# An antibody Fv against a mycobacterial AraC/XylS-type helix-turn-helix domain

The target was an HTH AraC/XylS-type domain-containing protein from Mycobacterium: MRDGNVFTDVIAANPGANHSVKSLAAQASLSTRQLTRLFQAELGTTPARYVEMVCIDAARAALDAGRSVADTARLAGFGSPGTLRRVFIAHLGVSPKTYRDRFRTAAR

The starting binder was an antibody Fv: VH: QVQLVESGGGVVQPGRSLRLSCASSGFTFSDYFMHWVRQPPGKGLEWVAFISYDGGVTYYSDSVKGRFTISRDNSKNTVYLQMNSLRAEDTALYYCAREEYDGGSIFGLDYWGQGTLVTVSS VL: EIVLTQSPSSLSASVQDRVTITCRASQVIDDLLAWFQQKPGKAPKLLIYAASNLQSGVPSRFRGSGSGTDFTLTISSLQPEDFATYYCQQYYDFPLTFGGGTKVDIK

In silico complex, binder last:
Amino acid sequence: MRDGNVFTDVIAANPGANHSVKSLAAQASLSTRQLTRLFQAELGTTPARYVEMVCIDAARAALDAGRSVADTARLAGFGSPGTLRRVFIAHLGVSPKTYRDRFRTAAR
Amino acid sequence: QVQLVESGGGVVQPGRSLRLSCASSGFTFSDYFMHWVRQPPGKGLEWVAFISYDGGVTYYSDSVKGRFTISRDNSKNTVYLQMNSLRAEDTALYYCAREEYDGGSIFGLDYWGQGTLVTVSS
Amino acid sequence: EIVLTQSPSSLSASVQDRVTITCRASQVIDDLLAWFQQKPGKAPKLLIYAASNLQSGVPSRFRGSGSGTDFTLTISSLQPEDFATYYCQQYYDFPLTFGGGTKVDIK
């Protein structure tokens, strides 16, 4: 396993928690600028974008498990089903519903 | 201080092309979705295009689809609009705007530039 | 595409009046509705996001309400600087769309 970053493990374990840049920086005893530089150097991305990607991945996993869009939004740390939908289409080009139902035609 | 500055507008004949630029400062550009919105003189607002953080997802209004291309260069903190096959109805003030998402809420188009005027006339 | 119908298209009001503007969506858009103010020669300014949340730096006399398809912007006590054109905008689905605008003039 190549992912040993403590921050990635904490974020992935609880995507709904407060993972703002300010909150993460405080947990690490770093300034937000220092945290951003660390994420850029180690992960090639910003803290905010990393958290968002983790939340999107959590949403995909919940939808694959058959969860409703509403439950998915709550479990993956989105404020509402509408917010999940909007962020999901912005990232993936498809709605959460379309993503969940992508294999439905095979299961008539 | 957040700033968005559009440039590249001008007067062109129908069928010609223009490339608009929007230079940004005062925020982490790569954390924001970017949009182009236009306003014909004396008329309402019309959304034009969207681009995701890395440019992997784009959307266009039907009126520009196939003719306009949005792109971004995160190393230059700049978003672009390549406008091909321009028509008289593309005459408008073109704004760039950012869309803020903080991991929980989408704040809409919270900052806009001053706009750059595109006039398409024969 | 989602059509937003604003009412009224224009209105006249006096300073200190209560002003109400409505925006109706052609389909359910949850709370993903924003309100913008635009003064002549200026870029639009975000007032309200997510139907009811006041943007930072916007006076508390502005209030957004509604969800689903019916939305309202209220100015509780109109001030001289509030004479402008107001737009609603949905960001639920692409293409993003704006209402036709409501011009608020001095009576």

In the starting complex, the site was largely helical. The target's Arg49 and Glu52 lay on one side, near Thr46, and a stretch from Gly82 to Gly93 presented Arg85 and Arg86 among Thr83, Val87, Ile89, Ala90 and His91. Every structure and effect reported here came from a computed prediction, not a measurement.

Binder residues are marked VH or VL, and unmarked residues are the target's. Numbering is sequential along each chain and follows no antibody scheme. Each trial mutated the baseline, the best design up to that point.

Trial 1. VH Ile106Tyr/VL Leu32Ala replaced a CDR-H3 isoleucine that rested against Thr83, Arg86 and Val87, and a CDR-L1 leucine that covered Gly82. The pair appeared strongly detrimental to predicted binding. The tyrosine missed Val87, the alanine only grazed Gly82, and hydrogen bonds to Gly82, Arg86 and Ile89 were lost despite new contacts elsewhere. Either the bulky ring or the shortened side chain could have spoiled the fit.

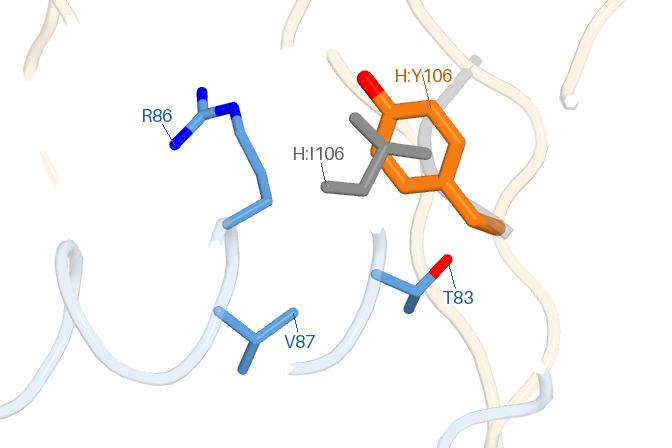
VH Ile106Tyr is shown with Thr83, Arg86 and Val87, with the old side chain gray, the new one orange and target residues blue. The close-ups each come from a single predicted structure, whose polar contacts are dashed; the description keeps to bonds found in a majority of the models.

Trial 2. VH Ile106Ser changed the same isoleucine alone, at its seat on Thr83, Arg86 and Val87. In summary, it was a predicted setback. Serine made only a faint contact with Thr83. Small and polar, it probably could not cover a patch formed by methyl groups and the aliphatic stem of an arginine.

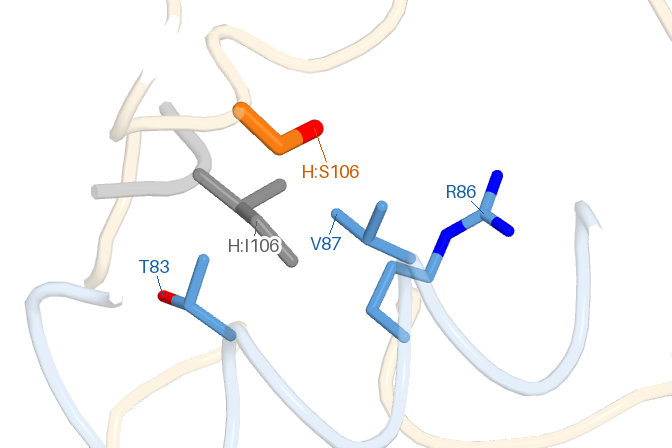
VH Ile106Ser is shown with Thr83, Arg86 and Val87.

Trial 3. VL Leu32Gln/Tyr91Glu altered the leucine over Gly82 and a CDR-L3 tyrosine whose backbone was hydrogen-bonded to Arg86. Judged against the baseline, the pair conferred diminished binding in the prediction. The glutamine stayed on Gly82 and added a hydrogen bond to Thr83, but the glutamate scarcely reached Arg86, and VL Tyr92 lost its backbone bond to Arg85. The new acid formed no salt bridge, and disturbance of CDR-L3 may have outweighed the added bond.

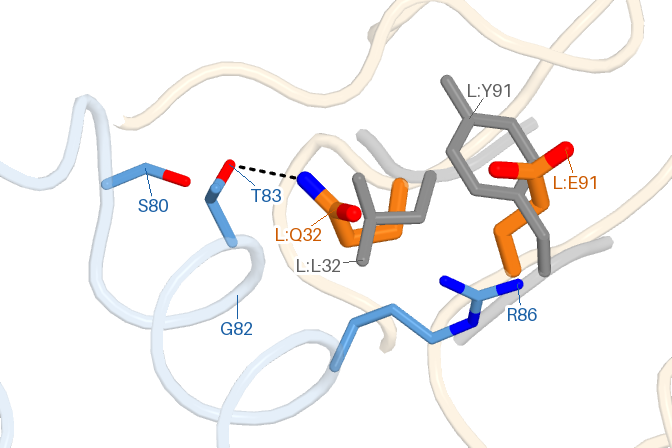
VL Leu32Gln/Tyr91Glu is shown with Ser80, Gly82, Thr83 and Arg86.

Trial 4. VH Tyr59Leu removed a CDR-H2 tyrosine that was hydrogen-bonded to the backbone of Ile89. It appeared beneficial to predicted binding and became part of the baseline. Leucine only brushed Ile89 and Gly93. Elsewhere, VH Tyr101 gained contact with Thr83, while VH Asp31 lost its bond to Thr46. These contacts did not clearly explain the gain, though a smaller side chain may have let the Fv settle differently.

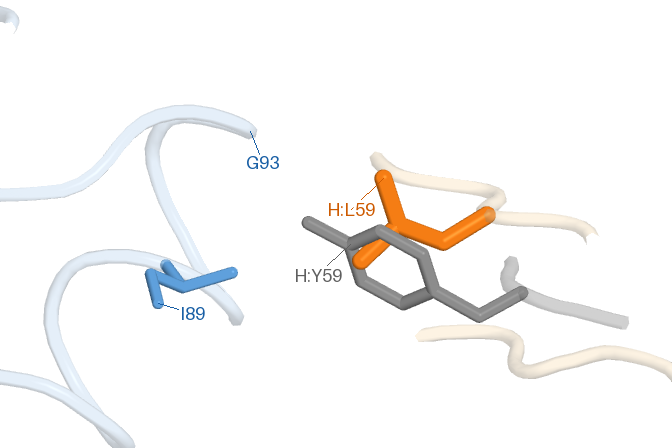
VH Tyr59Leu is shown with Ile89 and Gly93.

Trial 5. VH Tyr101Thr replaced a CDR-H3 ring that spanned Glu52, Thr83 and Val87. The computed result was a setback. Threonine formed a hydrogen bond to Glu52 but gave up the ring's packing, and VL Tyr92 lost its bond to Arg85. One polar contact seemed a poor exchange for a broad surface bridging two parts of the site.

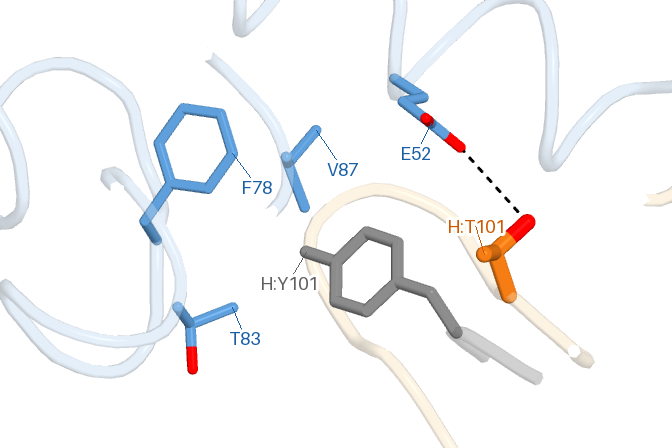
VH Tyr101Thr is shown with Glu52, Phe78, Thr83 and Val87.

Trial 6. VH Tyr53Asp changed a CDR-H2 tyrosine that lay against Arg49, Glu52 and His91 and was hydrogen-bonded to Glu52. Relative to the baseline, it conferred greatly diminished predicted binding. The aspartate formed a salt bridge with Arg49, as did VH Asp54, while VH Asp31 lost its own. However, the new carboxylate sat near the like-charged Glu52 and reproduced none of the ring's packing. It was probably too short to earn the contacts that would offset this repulsion.

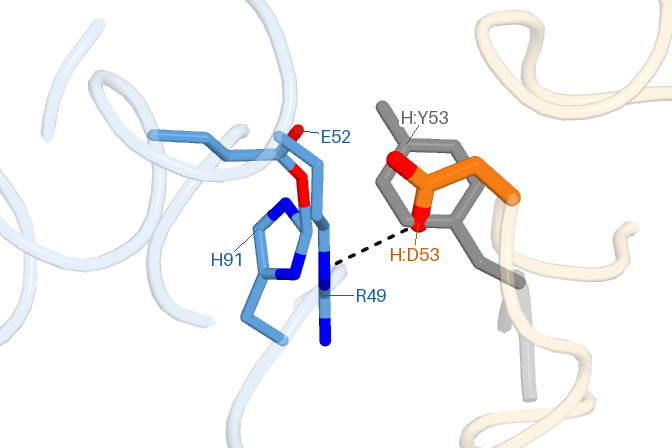
VH Tyr53Asp is shown with Arg49, Glu52 and His91.

Trial 7. VH Phe33Gln/VL Leu32Ala replaced the CDR-H1 phenylalanine on Ala90 and the leucine on Gly82. The combination appeared detrimental to modelled binding. The Fv shifted on the target, leaving the glutamine in marginal contact with Arg86 and Ala90, and the alanine with Arg85. VH Phe50 also slid from Ala90 to Ile89. The two hydrophobic side chains may have helped hold the pose, but their contributions could not be separated.

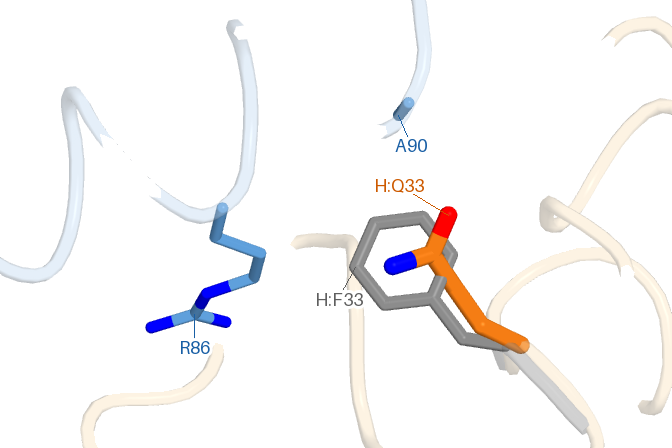
VH Phe33Gln is shown with Arg86 and Ala90, with the old binder laid onto the new pose.

Trial 8. VH Ile106Glu put an acid in place of the isoleucine on Thr83, Arg86 and Val87. The prediction amounted to a large setback. The complex could not be modelled with confidence, so no new contacts could be assigned. Arg86 already had a partner in VH Glu99, and burying another carboxylate on a largely nonpolar patch was plausibly costly.

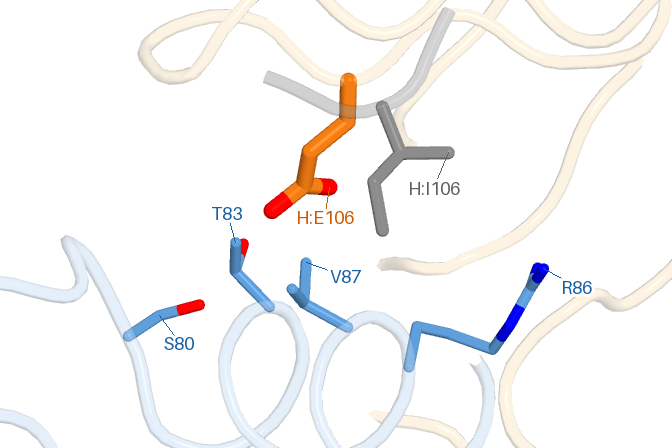
VH Ile106Glu is shown with Ser80, Thr83, Arg86 and Val87, with the variant laid onto the earlier design's pose.

Trial 9. VH Asp31Arg/Tyr101Ile changed a CDR-H1 aspartate, salt-bridged to Arg49 in this baseline, and the ring across Glu52, Thr83 and Val87. By comparison with the baseline, the pair conferred much weaker predicted binding. The arginine lay against Thr46, and the isoleucine retained only Val87. Both the charge reversal near Arg49 and the reduced coverage may have contributed, the latter in keeping with trial 5.

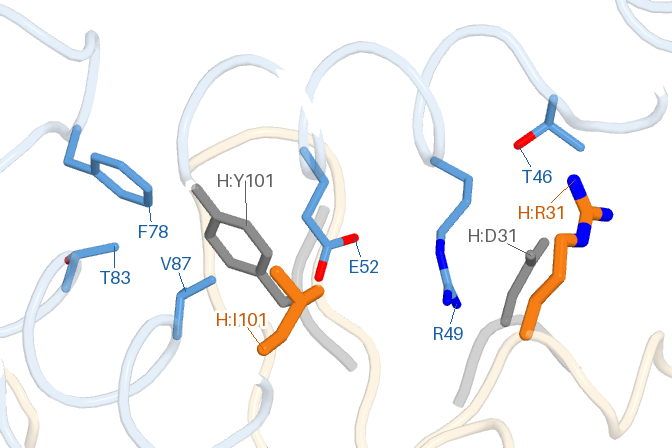
VH Asp31Arg/Tyr101Ile is shown with Thr46, Arg49, Glu52, Phe78, Thr83 and Val87.

Trial 10. VL Tyr92His exchanged a CDR-L3 tyrosine that leaned on Arg85 and bonded to it through the backbone. It appeared essentially inconsequential for predicted binding and was not carried forward. Histidine kept the backbone bond but not the packing, and VH Tyr53 lost contact with His91. The tyrosine ring therefore seemed to add little that histidine could not supply.

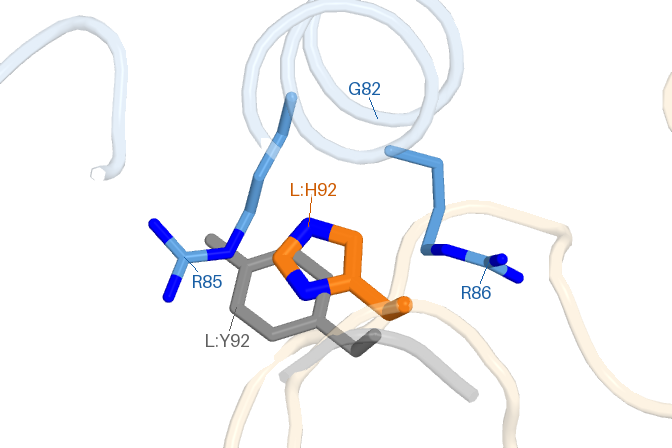
VL Tyr92His is shown with Gly82, Arg85 and Arg86.

Trial 11. VH Tyr53Glu/Val57Lys altered the tyrosine on Arg49, Glu52 and His91, and a CDR-H2 valine touching Ala90, His91 and Gly93. Taken together, they were a predicted improvement, and both entered the baseline. The glutamate lay along Arg49, formed a salt bridge with it and was hydrogen-bonded to His91. The lysine kept Ala90 and Gly93, while VH Asp31 regained Thr46 and VH Asp102 met Ser20. Glutamate faced the same repulsion from Glu52 as aspartate had, but its extra methylene apparently bought useful reach. This trial alone could not assign credit to either mutation.

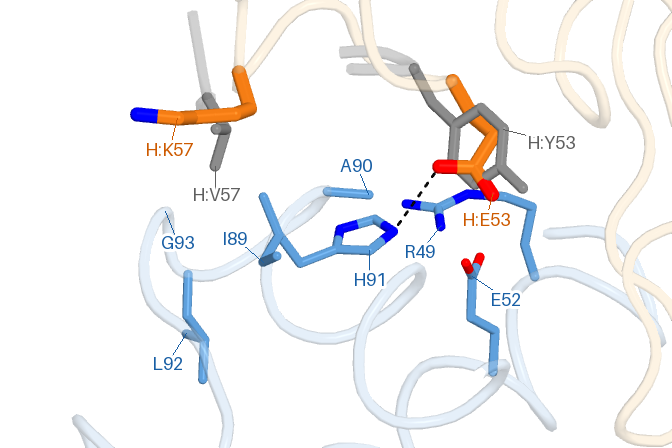
VH Tyr53Glu/Val57Lys is shown with Arg49, Glu52, Ala90, His91 and Gly93.

Trial 12. VH Tyr101Pro/Gly103Pro replaced the ring, now on Glu52, Phe78, Thr83 and Val87, and a CDR-H3 glycine that skimmed Asn18, His19 and Ser20. Set against the baseline, the pair conferred sharply diminished predicted binding. VH Pro101 kept only Glu52. VH Pro103 met Glu52, Cys55 and Phe78 and formed a backbone bond with Gly79, but VH Asp102 lost its hold on Ser20 and Val21. The rigid prolines probably reshaped the loop, compounding the loss of the ring.

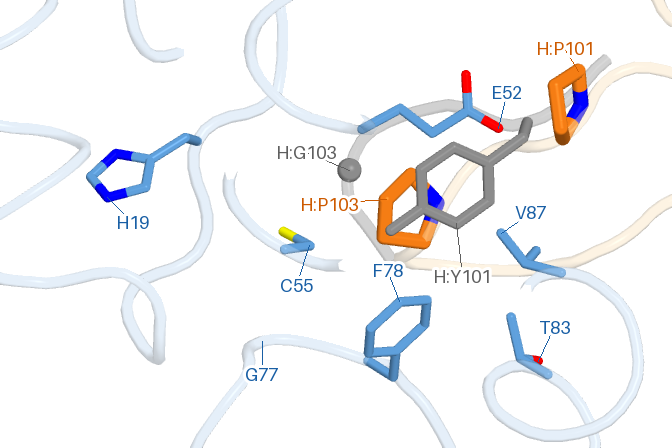
VH Tyr101Pro/Gly103Pro is shown with His19, Glu52, Cys55, Phe78, Thr83 and Val87.

Trial 13. VH Gly104Ala added a methyl group to a CDR-H3 residue whose backbone was hydrogen-bonded to that of Gly79. It appeared detrimental to computed binding. That bond survived, but VH Tyr101 lost Phe78 and Thr83, and VH Asp102 lost its bond to the Val21 backbone. Even a small side chain seemed to displace neighbouring residues, perhaps because the loop needed glycine's conformational freedom.

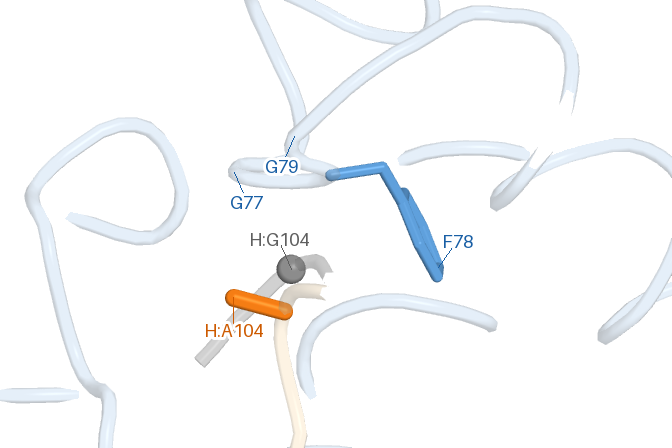
VH Gly104Ala is shown with Gly77, Phe78 and Gly79.

Trial 14. VH Glu53Leu/Gly104Asn changed the glutamate linking Arg49 and His91, and the glycine paired with Gly79. The net prediction was a setback. Leucine still lay against Arg49 but could make neither polar interaction. Asparagine kept the Gly79 bond, touched Ser20 and bonded to the Gly77 backbone, yet VH Tyr101 again lost Phe78. Either the missing carboxylate or the altered loop could have accounted for the decline.

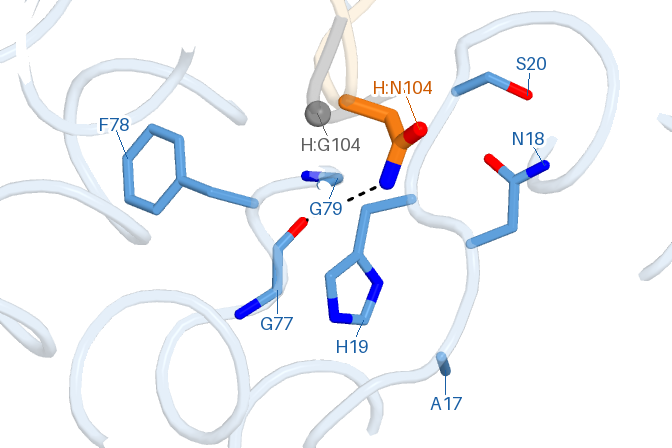
VH Glu53Leu/Gly104Asn is represented by the change at VH 104, shown with Ser20, Gly77, Phe78 and Gly79.

Trial 15. VH Glu53Tyr restored the original residue in place of the glutamate bound to Arg49 and His91, leaving VH Lys57 intact. Judged against the baseline, it conferred far weaker predicted binding. The ring rested on Arg49 and Glu52 without the salt bridge or the His91 bond, and VH Asp102 lost Ser20 and Val21. This isolated the glutamate as important alongside VH Lys57, probably through those two polar links. The lysine had no demonstrated benefit of its own.

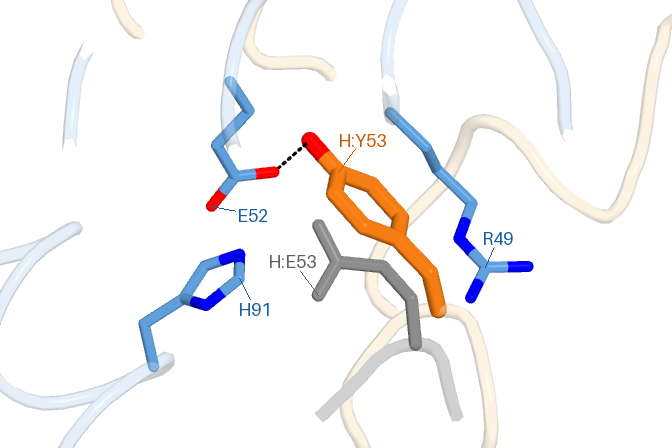
VH Glu53Tyr is shown with Arg49, Glu52 and His91.

The best design overall came from trial 11 and carried VH Tyr53Glu/Val57Lys/Tyr59Leu. Its interface was modelled with confidence, and its predicted binding was far better than that of the starting Fv.

Its sequence was: VH: QVQLVESGGGVVQPGRSLRLSCASSGFTFSDYFMHWVRQPPGKGLEWVAFISEDGGKTLYSDSVKGRFTISRDNSKNTVYLQMNSLRAEDTALYYCAREEYDGGSIFGLDYWGQGTLVTVSS VL: EIVLTQSPSSLSASVQDRVTITCRASQVIDDLLAWFQQKPGKAPKLLIYAASNLQSGVPSRFRGSGSGTDFTLTISSLQPEDFATYYCQQYYDFPLTFGGGTKVDIK

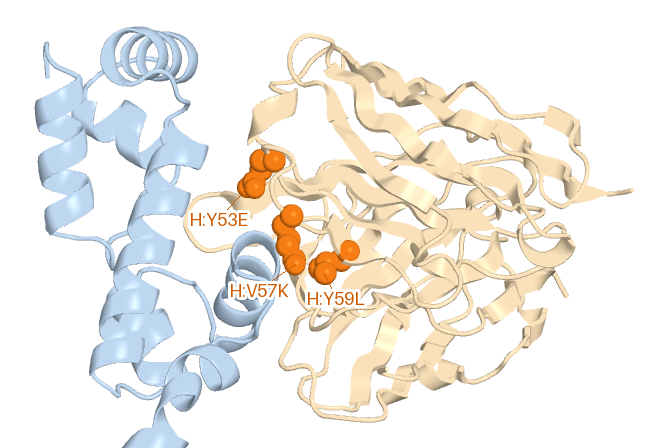
The whole final complex is shown with the target pale blue, the binder pale orange and side chains that differ from the start as orange spheres.

The predictions favored a nonpolar core bordered by well-placed acids. In the core, they favored a broad aromatic ring at VH 101 across Glu52, Phe78, Thr83 and Val87, and a branched aliphatic side chain at VH 106 against Thr83 and Arg86. VH Phe33 and VH Phe50 covered Ala90, VL Leu32 covered Gly82, and VL Phe94 lay on Arg86 and Ile89, although none of these was tested alone.

At the border, they favored an acid at VH 53 long enough to join Arg49 and His91, as glutamate did in the company of VH Lys57. VH Asp54, VH Glu99 and VL Asp93 paired with Arg49, Arg86 and Arg85, respectively. Leucine was preferred to tyrosine at VH 59, glycine suited VH 104 beside Gly79, and VL 92 tolerated histidine.

The predictions argued against aspartate at VH 53, a small polar or acidic residue at VH 106, loss of the VH 101 ring, and added side chains at VH 104. Combinations that put prolines in CDR-H3 or arginine at VH 31 were also disfavored. A new hydrogen bond or salt bridge was generally not enough when it came at the expense of packing or loop shape.